# Shaping a nanobody against bacterial CutA

The starting design is a nanobody (VHH) with no dependable predicted position on its target, the bacterial divalent-cation tolerance protein CutA. All structures and binding changes described here come from computation, and none has been observed experimentally.

Target sequence: MSSRKIVLAYCTFPDRETAARICEILVREGTIACANVTTPHLAIYAWQGQVHKEEESAAWLKTTTTKKAALKERIRAIHPYQNPCLIFLDICDGLPDFLKWVYVQSL

Starting nanobody: DVQLVESGGGVVQPGGSLRLSCVASGYTSSINYVGWYRQAPGKEREKVAHIYGDFSGYYADSAKGRFTISRDESKNTVYLQMNSLRPEDTAAYYCRAIDGETGIGYWGQGTLVTVSS

A model of the two together, with the target as the first chain:
């Protein structure tokens, strides 16, 4: 399976429980093959000239290149943030059987 | 900014009920996420329940079937109805709200719940 058919996405959430709930919805709907929900982390960012520090959780999402648009639309619809962090990373290589599994699960 | 004030805590016998309230004031129009957390002495703060958007509430396993979170947007108030209280529910209870436009989270100062005979 070519790694060009598979993408890794990074998304952040207000807490681990929200991340887990949304990722479960996405897996059940076939929008992603799987997700890895992280332990909470400190998010640091600027807003209106001030630096904010907030506790968040992240998830690494595995899906296909063709599902990127669907994932963006679905996250926008169900995510608690109006402009959530959702970014994609190209995959340069991976174990062939795992890449195939992701492709099949995201059909 | 948003300010959160909890009330409704107190001392109650096991099996009793309490209703916590959290009143939000300030710039609340983009608050999209509200929840309740608790912290028992010597333990880390843990989520009890939350709601956001049109989804049904999330509840921790320890709260399912006994606690109900609800929101009255006309009063900018979030409630936690706690039934069938147990000694292990003894904790300080904190309200949380998150602004959906900025991702900034806010905490109240807490209200104490003690469940003892």
């Amino acid at each position: 399976m070519s790694s060009r058919k598979i993408v890794l996405a990074y998304c952040t959430f207000p807490d681990r429980e929200t991340a887990a709930r949304i990722c479960e919805i996405l897996v059940r709907e076939g929008t992603i093959a799987c997700a890895n929900v992280t332990t909470p982390h400190l998010a640091i960012y600027a807003w209106q000239g001030q630096v904010h520090k907030e506790e968040e959780s992240a998830a690494w999402l595995k899906t296909t290149t063709t599902k990127k648009a669907a994932l963006k639309e679905r996250i926008r619809a169900i995510h608690p943030y109006q402009n959530p962090c959702l970014i994609f990373l190209d995959i340069c290589d991976g174990l062939p059987d795992f890449l195939k599994w992701v492709y099949v699960q995201s059909l | 900014d948003v300010q959160l004030v909890e009330s409704g805590g107190g001392v109650v016998q096991p099996g009793g009920s309490l209703r916590l309230s959290c009143v939000a004031s300030g710039y609340t129009s983009s608050i999209n996420y509200v929840g309740w957390y608790r912290q028992a002495p010597g333990k880390e703060r843990e989520k009890v329940a939350h709601i956001y958007g049109d989804f049904s509430g999330y509840y921790a396993d320890s709260a399912k079937g006994r606690f109900t979170i609800s929101r009255d947007e006309s009063k900018n108030t979030v409630y936690l109805q706690m039934n069938s209280l147990r000694p292990e529910d003894t904790a300080a209870y904190y309200c949380r709200a998150i602004d959906g436009e900025t991702g900034i989270g806010y905490w109240g100062q807490g209200t104490l719940v003690t469940v003892s005979s």

Residues are numbered sequentially along each chain, without an antibody numbering scheme. Each candidate is made from, and compared with, the best design so far, called the template.

## 1. H50Y

What happens when the binder's His50, in CDR2, becomes tyrosine? The histidine has no assignable contacts, since the template's placement is uncertain.

Predicted binding is weaker. The larger ring brings no settled pose, so contacts cannot explain the loss, and the starting design remains the template.

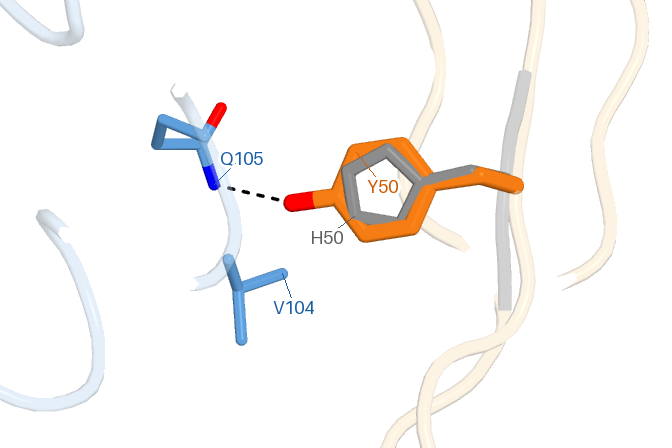
H50Y near target Val104 and Gln105, with the old binder laid onto the new pose, the old side chain gray, the new one orange and target residues blue. In every panel, a dashed line is a polar contact in that particular model; the text goes by what most predictions agree on, which may be fewer bonds.

## 2. H50R

How does a long, positively charged arginine fare in place of the same histidine?

This candidate is a poorer predicted binder and is dropped. Its placement is also unreliable, leaving the cause unknown.

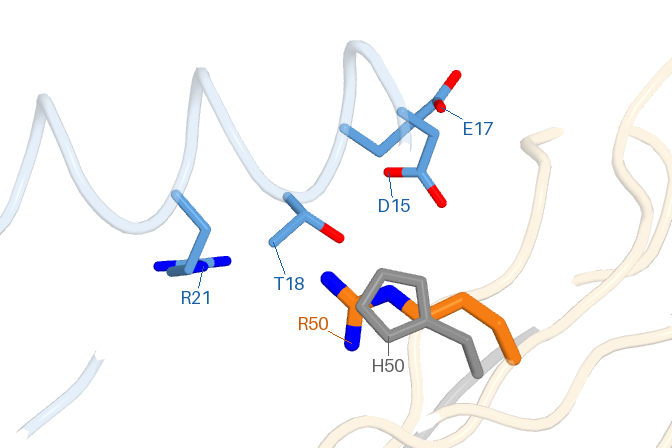
H50R with target Asp15, Glu17, Thr18 and Arg21.

## 3. Y33Q/G57R

What if the binder's Tyr33 in CDR1 becomes glutamine and Gly57 in CDR2 becomes arginine? Neither has a known partner.

The predicted effect is negative, so neither is kept. One substitution removes a ring and the other restricts the backbone, but without a trustworthy pose neither can be blamed.

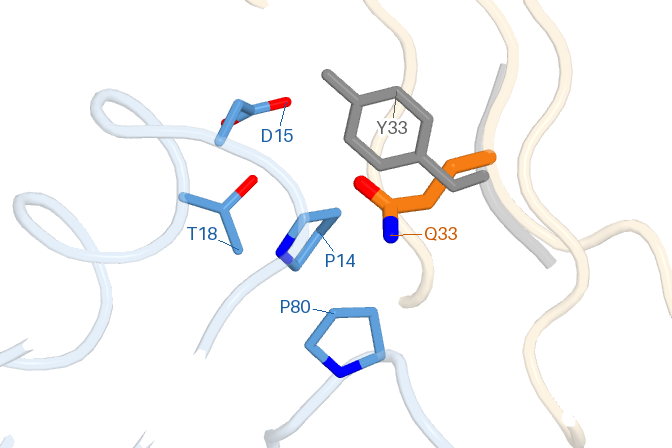
Y33Q with target Pro14, Asp15, Thr18 and Pro80.

## 4. F55T/G105L

What follows from changing the binder's Phe55 in CDR2 to threonine and Gly105 in CDR3 to leucine? Their contacts are likewise undefined.

Predicted binding weakens, and the template stands. Shifting hydrophobic bulk between these loops leaves the docking unresolved.

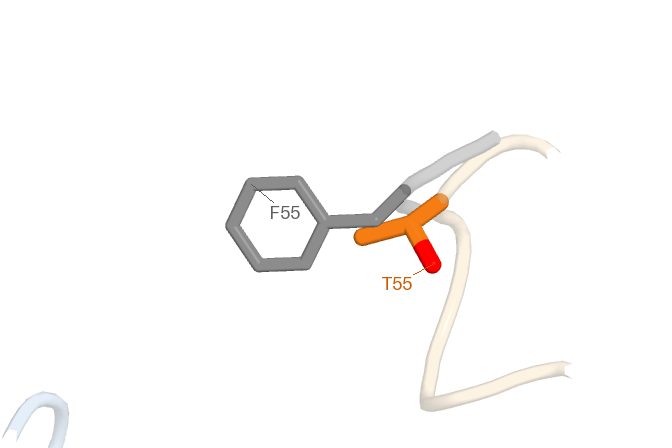
F55T, with the old binder laid onto the new pose and no target residue near enough to draw.

## 5. Y33R

Does it matter if the binder's Tyr33 alone trades its aromatic ring for arginine?

It makes a poorer predicted binder, which is set aside. Tyrosine may offer something arginine cannot, though no reliable structure shows what.

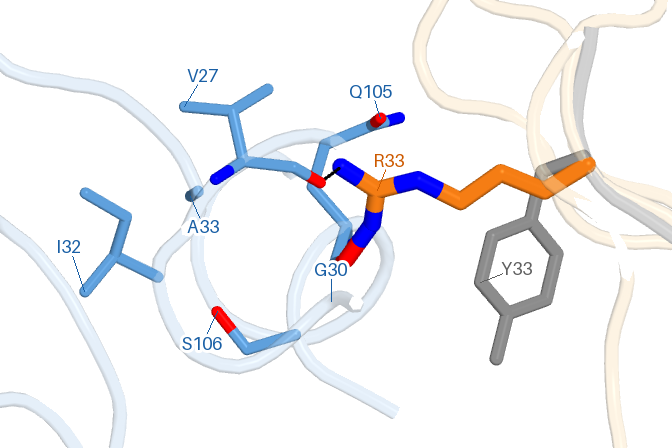
Y33R, with the old binder overlaid on the new pose, near target Val27, Ile32 and Gln105.

## 6. S56R/Y58F

What do arginine for Ser56 and phenylalanine for Tyr58 do in the binder's CDR2? Both remove hydroxyl groups whose partners, if any, are unknown.

Together they have a negative predicted effect and are discarded. The complex remains too uncertain to suggest why.

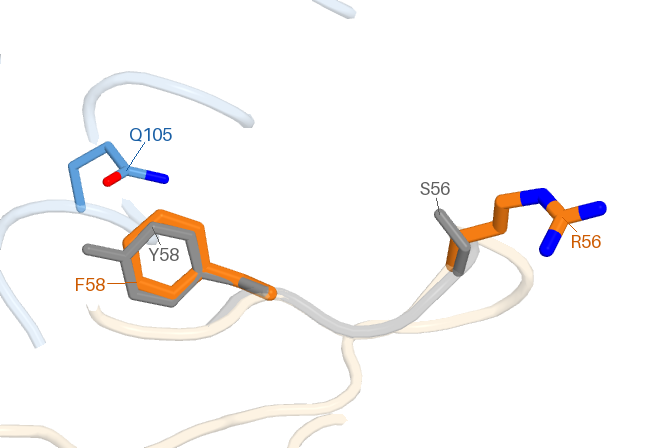
S56R/Y58F near target Gln105, with the old binder overlaid on the new pose.

## 7. Y33F/I104L

How does the binder respond to conservative substitutions, Tyr33 to phenylalanine and CDR3's Ile104 to leucine, at positions with no established contacts?

Predicted binding is weaker, with no clear pose to account for it. The starting design is still the template.

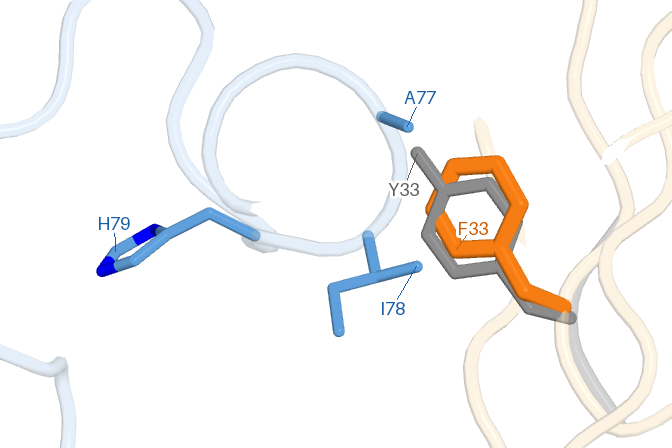
Y33F, with the old binder laid onto the new pose, beside target Ala77, Ile78 and His79.

## 8. G100R/E101V

What if the binder's CDR3 takes arginine for Gly100 and valine for Glu101? Neither original residue has a defined place against CutA.

The result is a far better predicted binder, now with a well-defined pose. Binder Arg100 pairs backbone to backbone with target Gln82, while its side chain rests against that residue and hydrogen-bonds to it. Binder Val101 lies against target Trp47.

A nonpolar valine plausibly suits the tryptophan ring better than a charged glutamate, although the substitutions arrive together and their shares are unknown. Both enter the template.

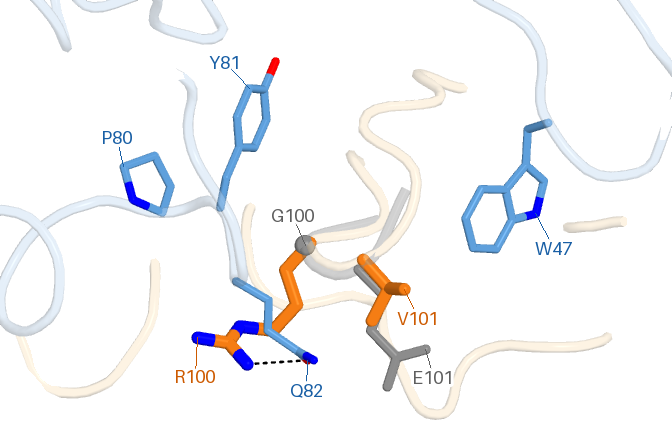
G100R/E101V with target Trp47, Pro80, Tyr81 and Gln82.

## 9. I98V/R100G

What comes of shortening the binder's Ile98 to valine while returning Arg100 to glycine? In CDR3, the isoleucine sits against target Pro14, and the arginine holds target Gln82 through backbone and side chain.

The predicted effect is negative, and the template is retained. Binder Val98 only grazes target Tyr81, and Gly100 keeps just the backbone bond to target Gln82. Lost packing at either position, or a floppier loop, could be responsible.

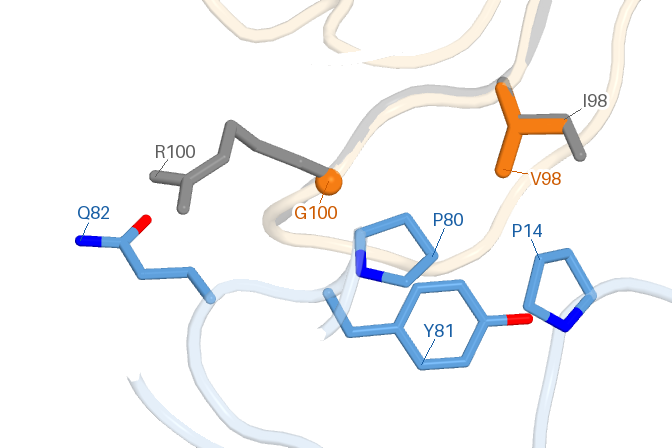
I98V/R100G with target Pro14, Pro80, Tyr81 and Gln82.

## 10. Y52F/T102S

What happens when the binder loses the hydroxyl of Tyr52 in CDR2 and the methyl of Thr102 in CDR3? The tyrosine touches target Ile78 and Pro80 and hydrogen-bonds to the Ile78 backbone. The threonine meets target Trp47, with its backbone bonded to target Tyr45.

Predicted binding is stronger, making this the template. Binder Ser102 preserves the threonine's contacts, while Phe52 lies against target Thr18 and Pro80. Nearby, binder Phe55 gains packing with target Arg21 and Ile25.

Removing the hydroxyl may let CDR2 settle more snugly on the target helix, but a contribution from the serine cannot be excluded.

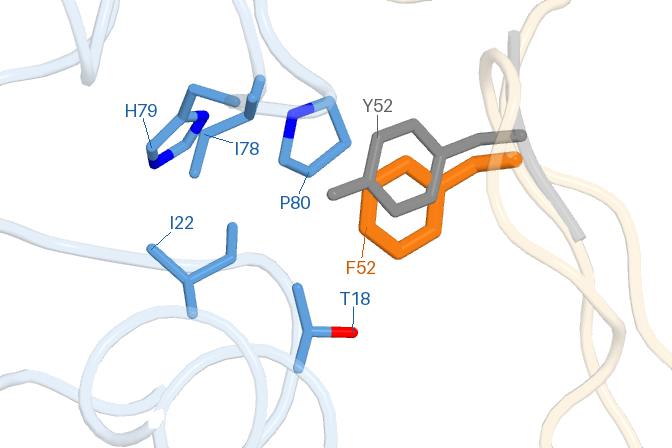
Y52F with target Thr18, Ile22, Ile78 and Pro80.

## 11. G103K

What does lysine do in place of the binder's Gly103, a CDR3 residue whose backbone hydrogen-bonds to target Tyr45?

It gives a better predicted binder and is carried forward. The lysine lies along target Tyr81 and hydrogen-bonds to the backbone of target Asn83. The glycine's bond disappears, as does the side-chain bond from binder Arg100 to target Gln82.

Lysine's hydrocarbon stem can cover an aromatic ring while its amine reaches a carbonyl, which probably outweighs those losses.

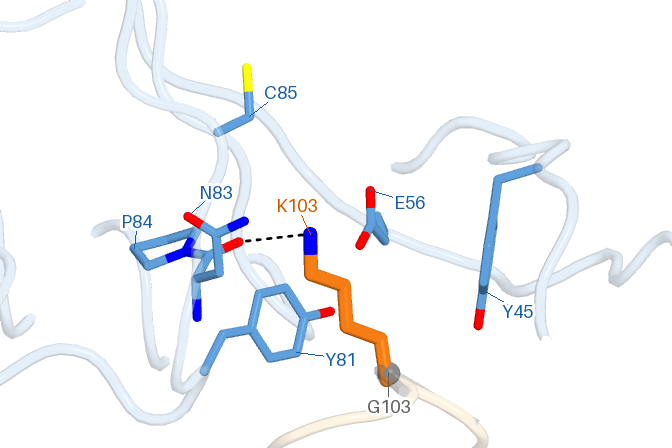
G103K with target Tyr45, Glu56, Tyr81 and Asn83.

## 12. Y58R

The binder's Tyr58 rests against target Glu17, so what happens when a positively charged arginine takes its place?

Predicted binding is weaker, and tyrosine stays. The new arginine lies against target Arg21, bringing like charges together. Binder Ser56 loses a hydrogen bond to that same residue, and the binder's framework Lys47 loses its packing with target Glu17.

Repulsion is a likely cause: an acidic target residue need not welcome a positive charge when it has a basic neighbor.

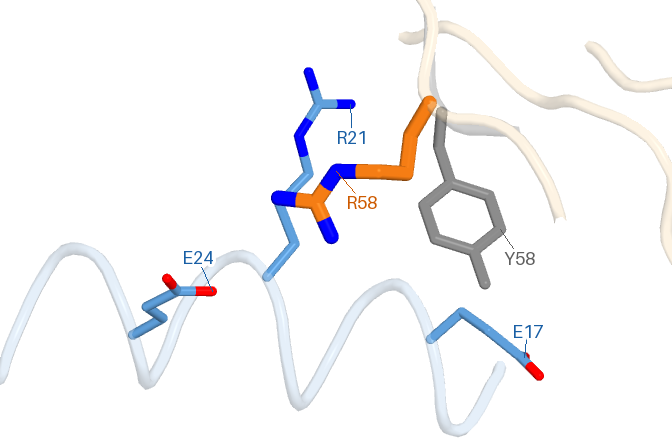
Y58R with target Glu17, Arg21 and Glu24.

## 13. N32S/F52L

How do serine for the binder's Asn32 and leucine for its Phe52 fare? The asparagine, in CDR1, hydrogen-bonds to the backbone of target Pro80, and the phenylalanine touches target Thr18 and Pro80.

This is a far poorer predicted binder and is not kept. Locally, little seems lost: serine maintains the hydrogen bond, and leucine keeps the ring's partners and adds target Ile22. Elsewhere, packing disappears between binder Tyr33 and target Pro14, and between binder Lys47 and target Glu17.

The smaller side chains may alter how the nanobody sits, but the contacts explain the size of the drop poorly, and neither substitution is isolated.

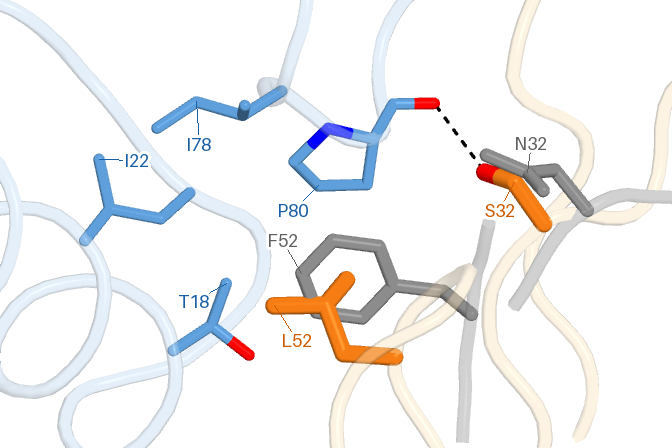
N32S/F52L with target Thr18, Ile22, Ile78 and Pro80.

## 14. R100S

What if the binder's Arg100 shrinks to serine? In the current template it leans on target Tyr81 and pairs with the backbone of target Gln82.

Predicted binding is about the same, and the template keeps arginine. Serine preserves those contacts and adds a hydrogen bond to target Gln82. The position seems to depend more on backbone placement than on a long, charged side chain.

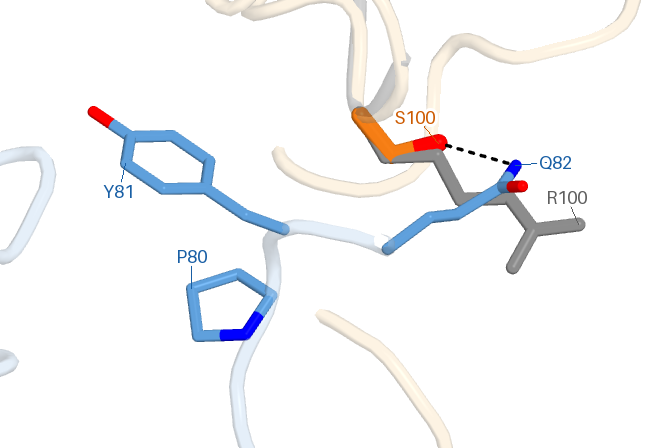
R100S with target Pro80, Tyr81 and Gln82.

## 15. N32M

What is the effect of methionine at the binder's Asn32, whose amide bonds to the backbone of target Pro80?

The predicted effect is negative, so asparagine remains. Methionine merely brushes the proline and cannot donate the hydrogen bond. That loss probably dominates, even though binder Phe52 now reaches target Ile22 and binder Arg100 regains its side-chain bond to target Gln82.

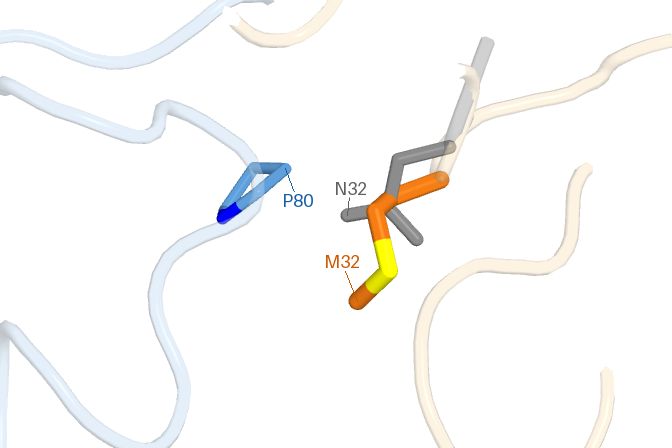
N32M beside target Pro80.

## 16. D54I/R100S

What happens when serine at binder position 100 is combined with isoleucine for Asp54 in CDR2? The aspartate has no consistent target contact, while the arginine meets target Tyr81 and Gln82.

The predicted effect is roughly neutral, leaving the template unchanged. Binder Ile54 finds no lasting partner either, Ser100 again adds a bond to target Gln82, and binder Phe52 picks up target Ile22. Position 54 appears to lie outside the working interface.

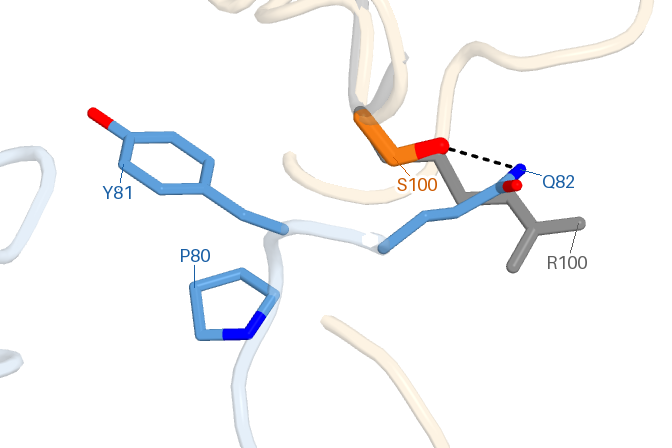
R100S among target Pro80, Tyr81 and Gln82.

## 17. F55L

How does leucine compare with the binder's Phe55, which lies across target Arg21, Ile25 and Ile78?

It makes an about equally good predicted binder, and phenylalanine is retained. Leucine keeps target Arg21 and Ile25 but loses Ile78, while binder His50 and Phe52 gain contact with target Thr18 and Ile22, respectively. Hydrophobic bulk seems sufficient here, with or without a ring.

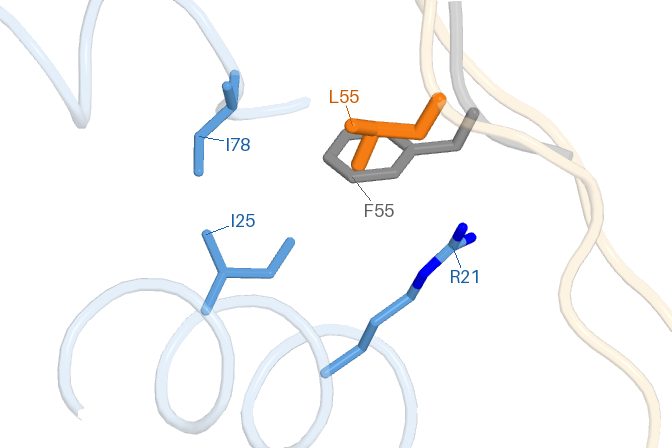
F55L with target Arg21, Ile25 and Ile78.

## The resulting design and what CutA asks of a binder

The best design is candidate 11, which carries Y52F/G100R/E101V/T102S/G103K. It is a far better predicted binder than the start and has a confidently modelled interface.

Final nanobody: DVQLVESGGGVVQPGGSLRLSCVASGYTSSINYVGWYRQAPGKEREKVAHIFGDFSGYYADSAKGRFTISRDESKNTVYLQMNSLRPEDTAAYYCRAIDRVSKIGYWGQGTLVTVSS

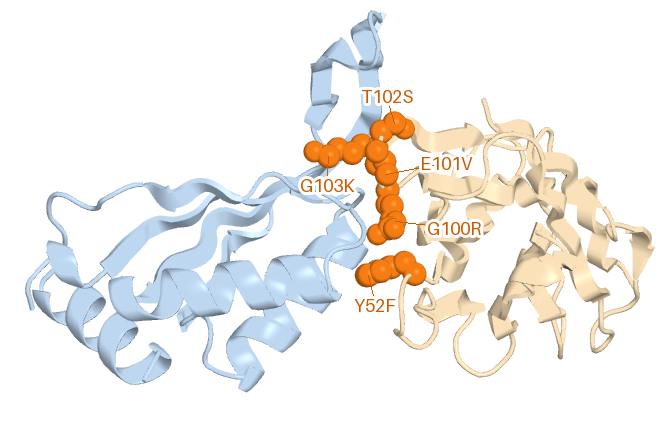
The final complex, with the target pale blue, the binder pale orange and side chains that differ from the start as orange spheres.

The predictions favor a CDR3 that combines backbone hydrogen bonds with packing against aromatic residues. The backbones of binder positions 100, 102 and 105 bond to target Gln82, Tyr45 and Glu54, respectively. Binder Val101 and Ser102 cover target Trp47, and binder Ile104 meets target His52. Lysine is preferred to glycine at binder position 103, where it reaches target Tyr81 and Asn83, while position 100 accepts arginine or serine.

Around target Thr18, Ile25 and Pro80, they favor nonpolar CDR2 side chains: phenylalanine at 52, and phenylalanine or leucine at 55. Binder position 32 appears to want a hydrogen-bond donor, with asparagine the best supported. The target's acidic Asp15 and Glu17 form salt bridges with binder Lys47 and are flanked by binder Tyr33, His50 and Tyr58.

The predictions argue against arginine at binder position 58 beside target Arg21, methionine at binder position 32, and shrinking binder residues 32 and 52, or 98 and 100, together.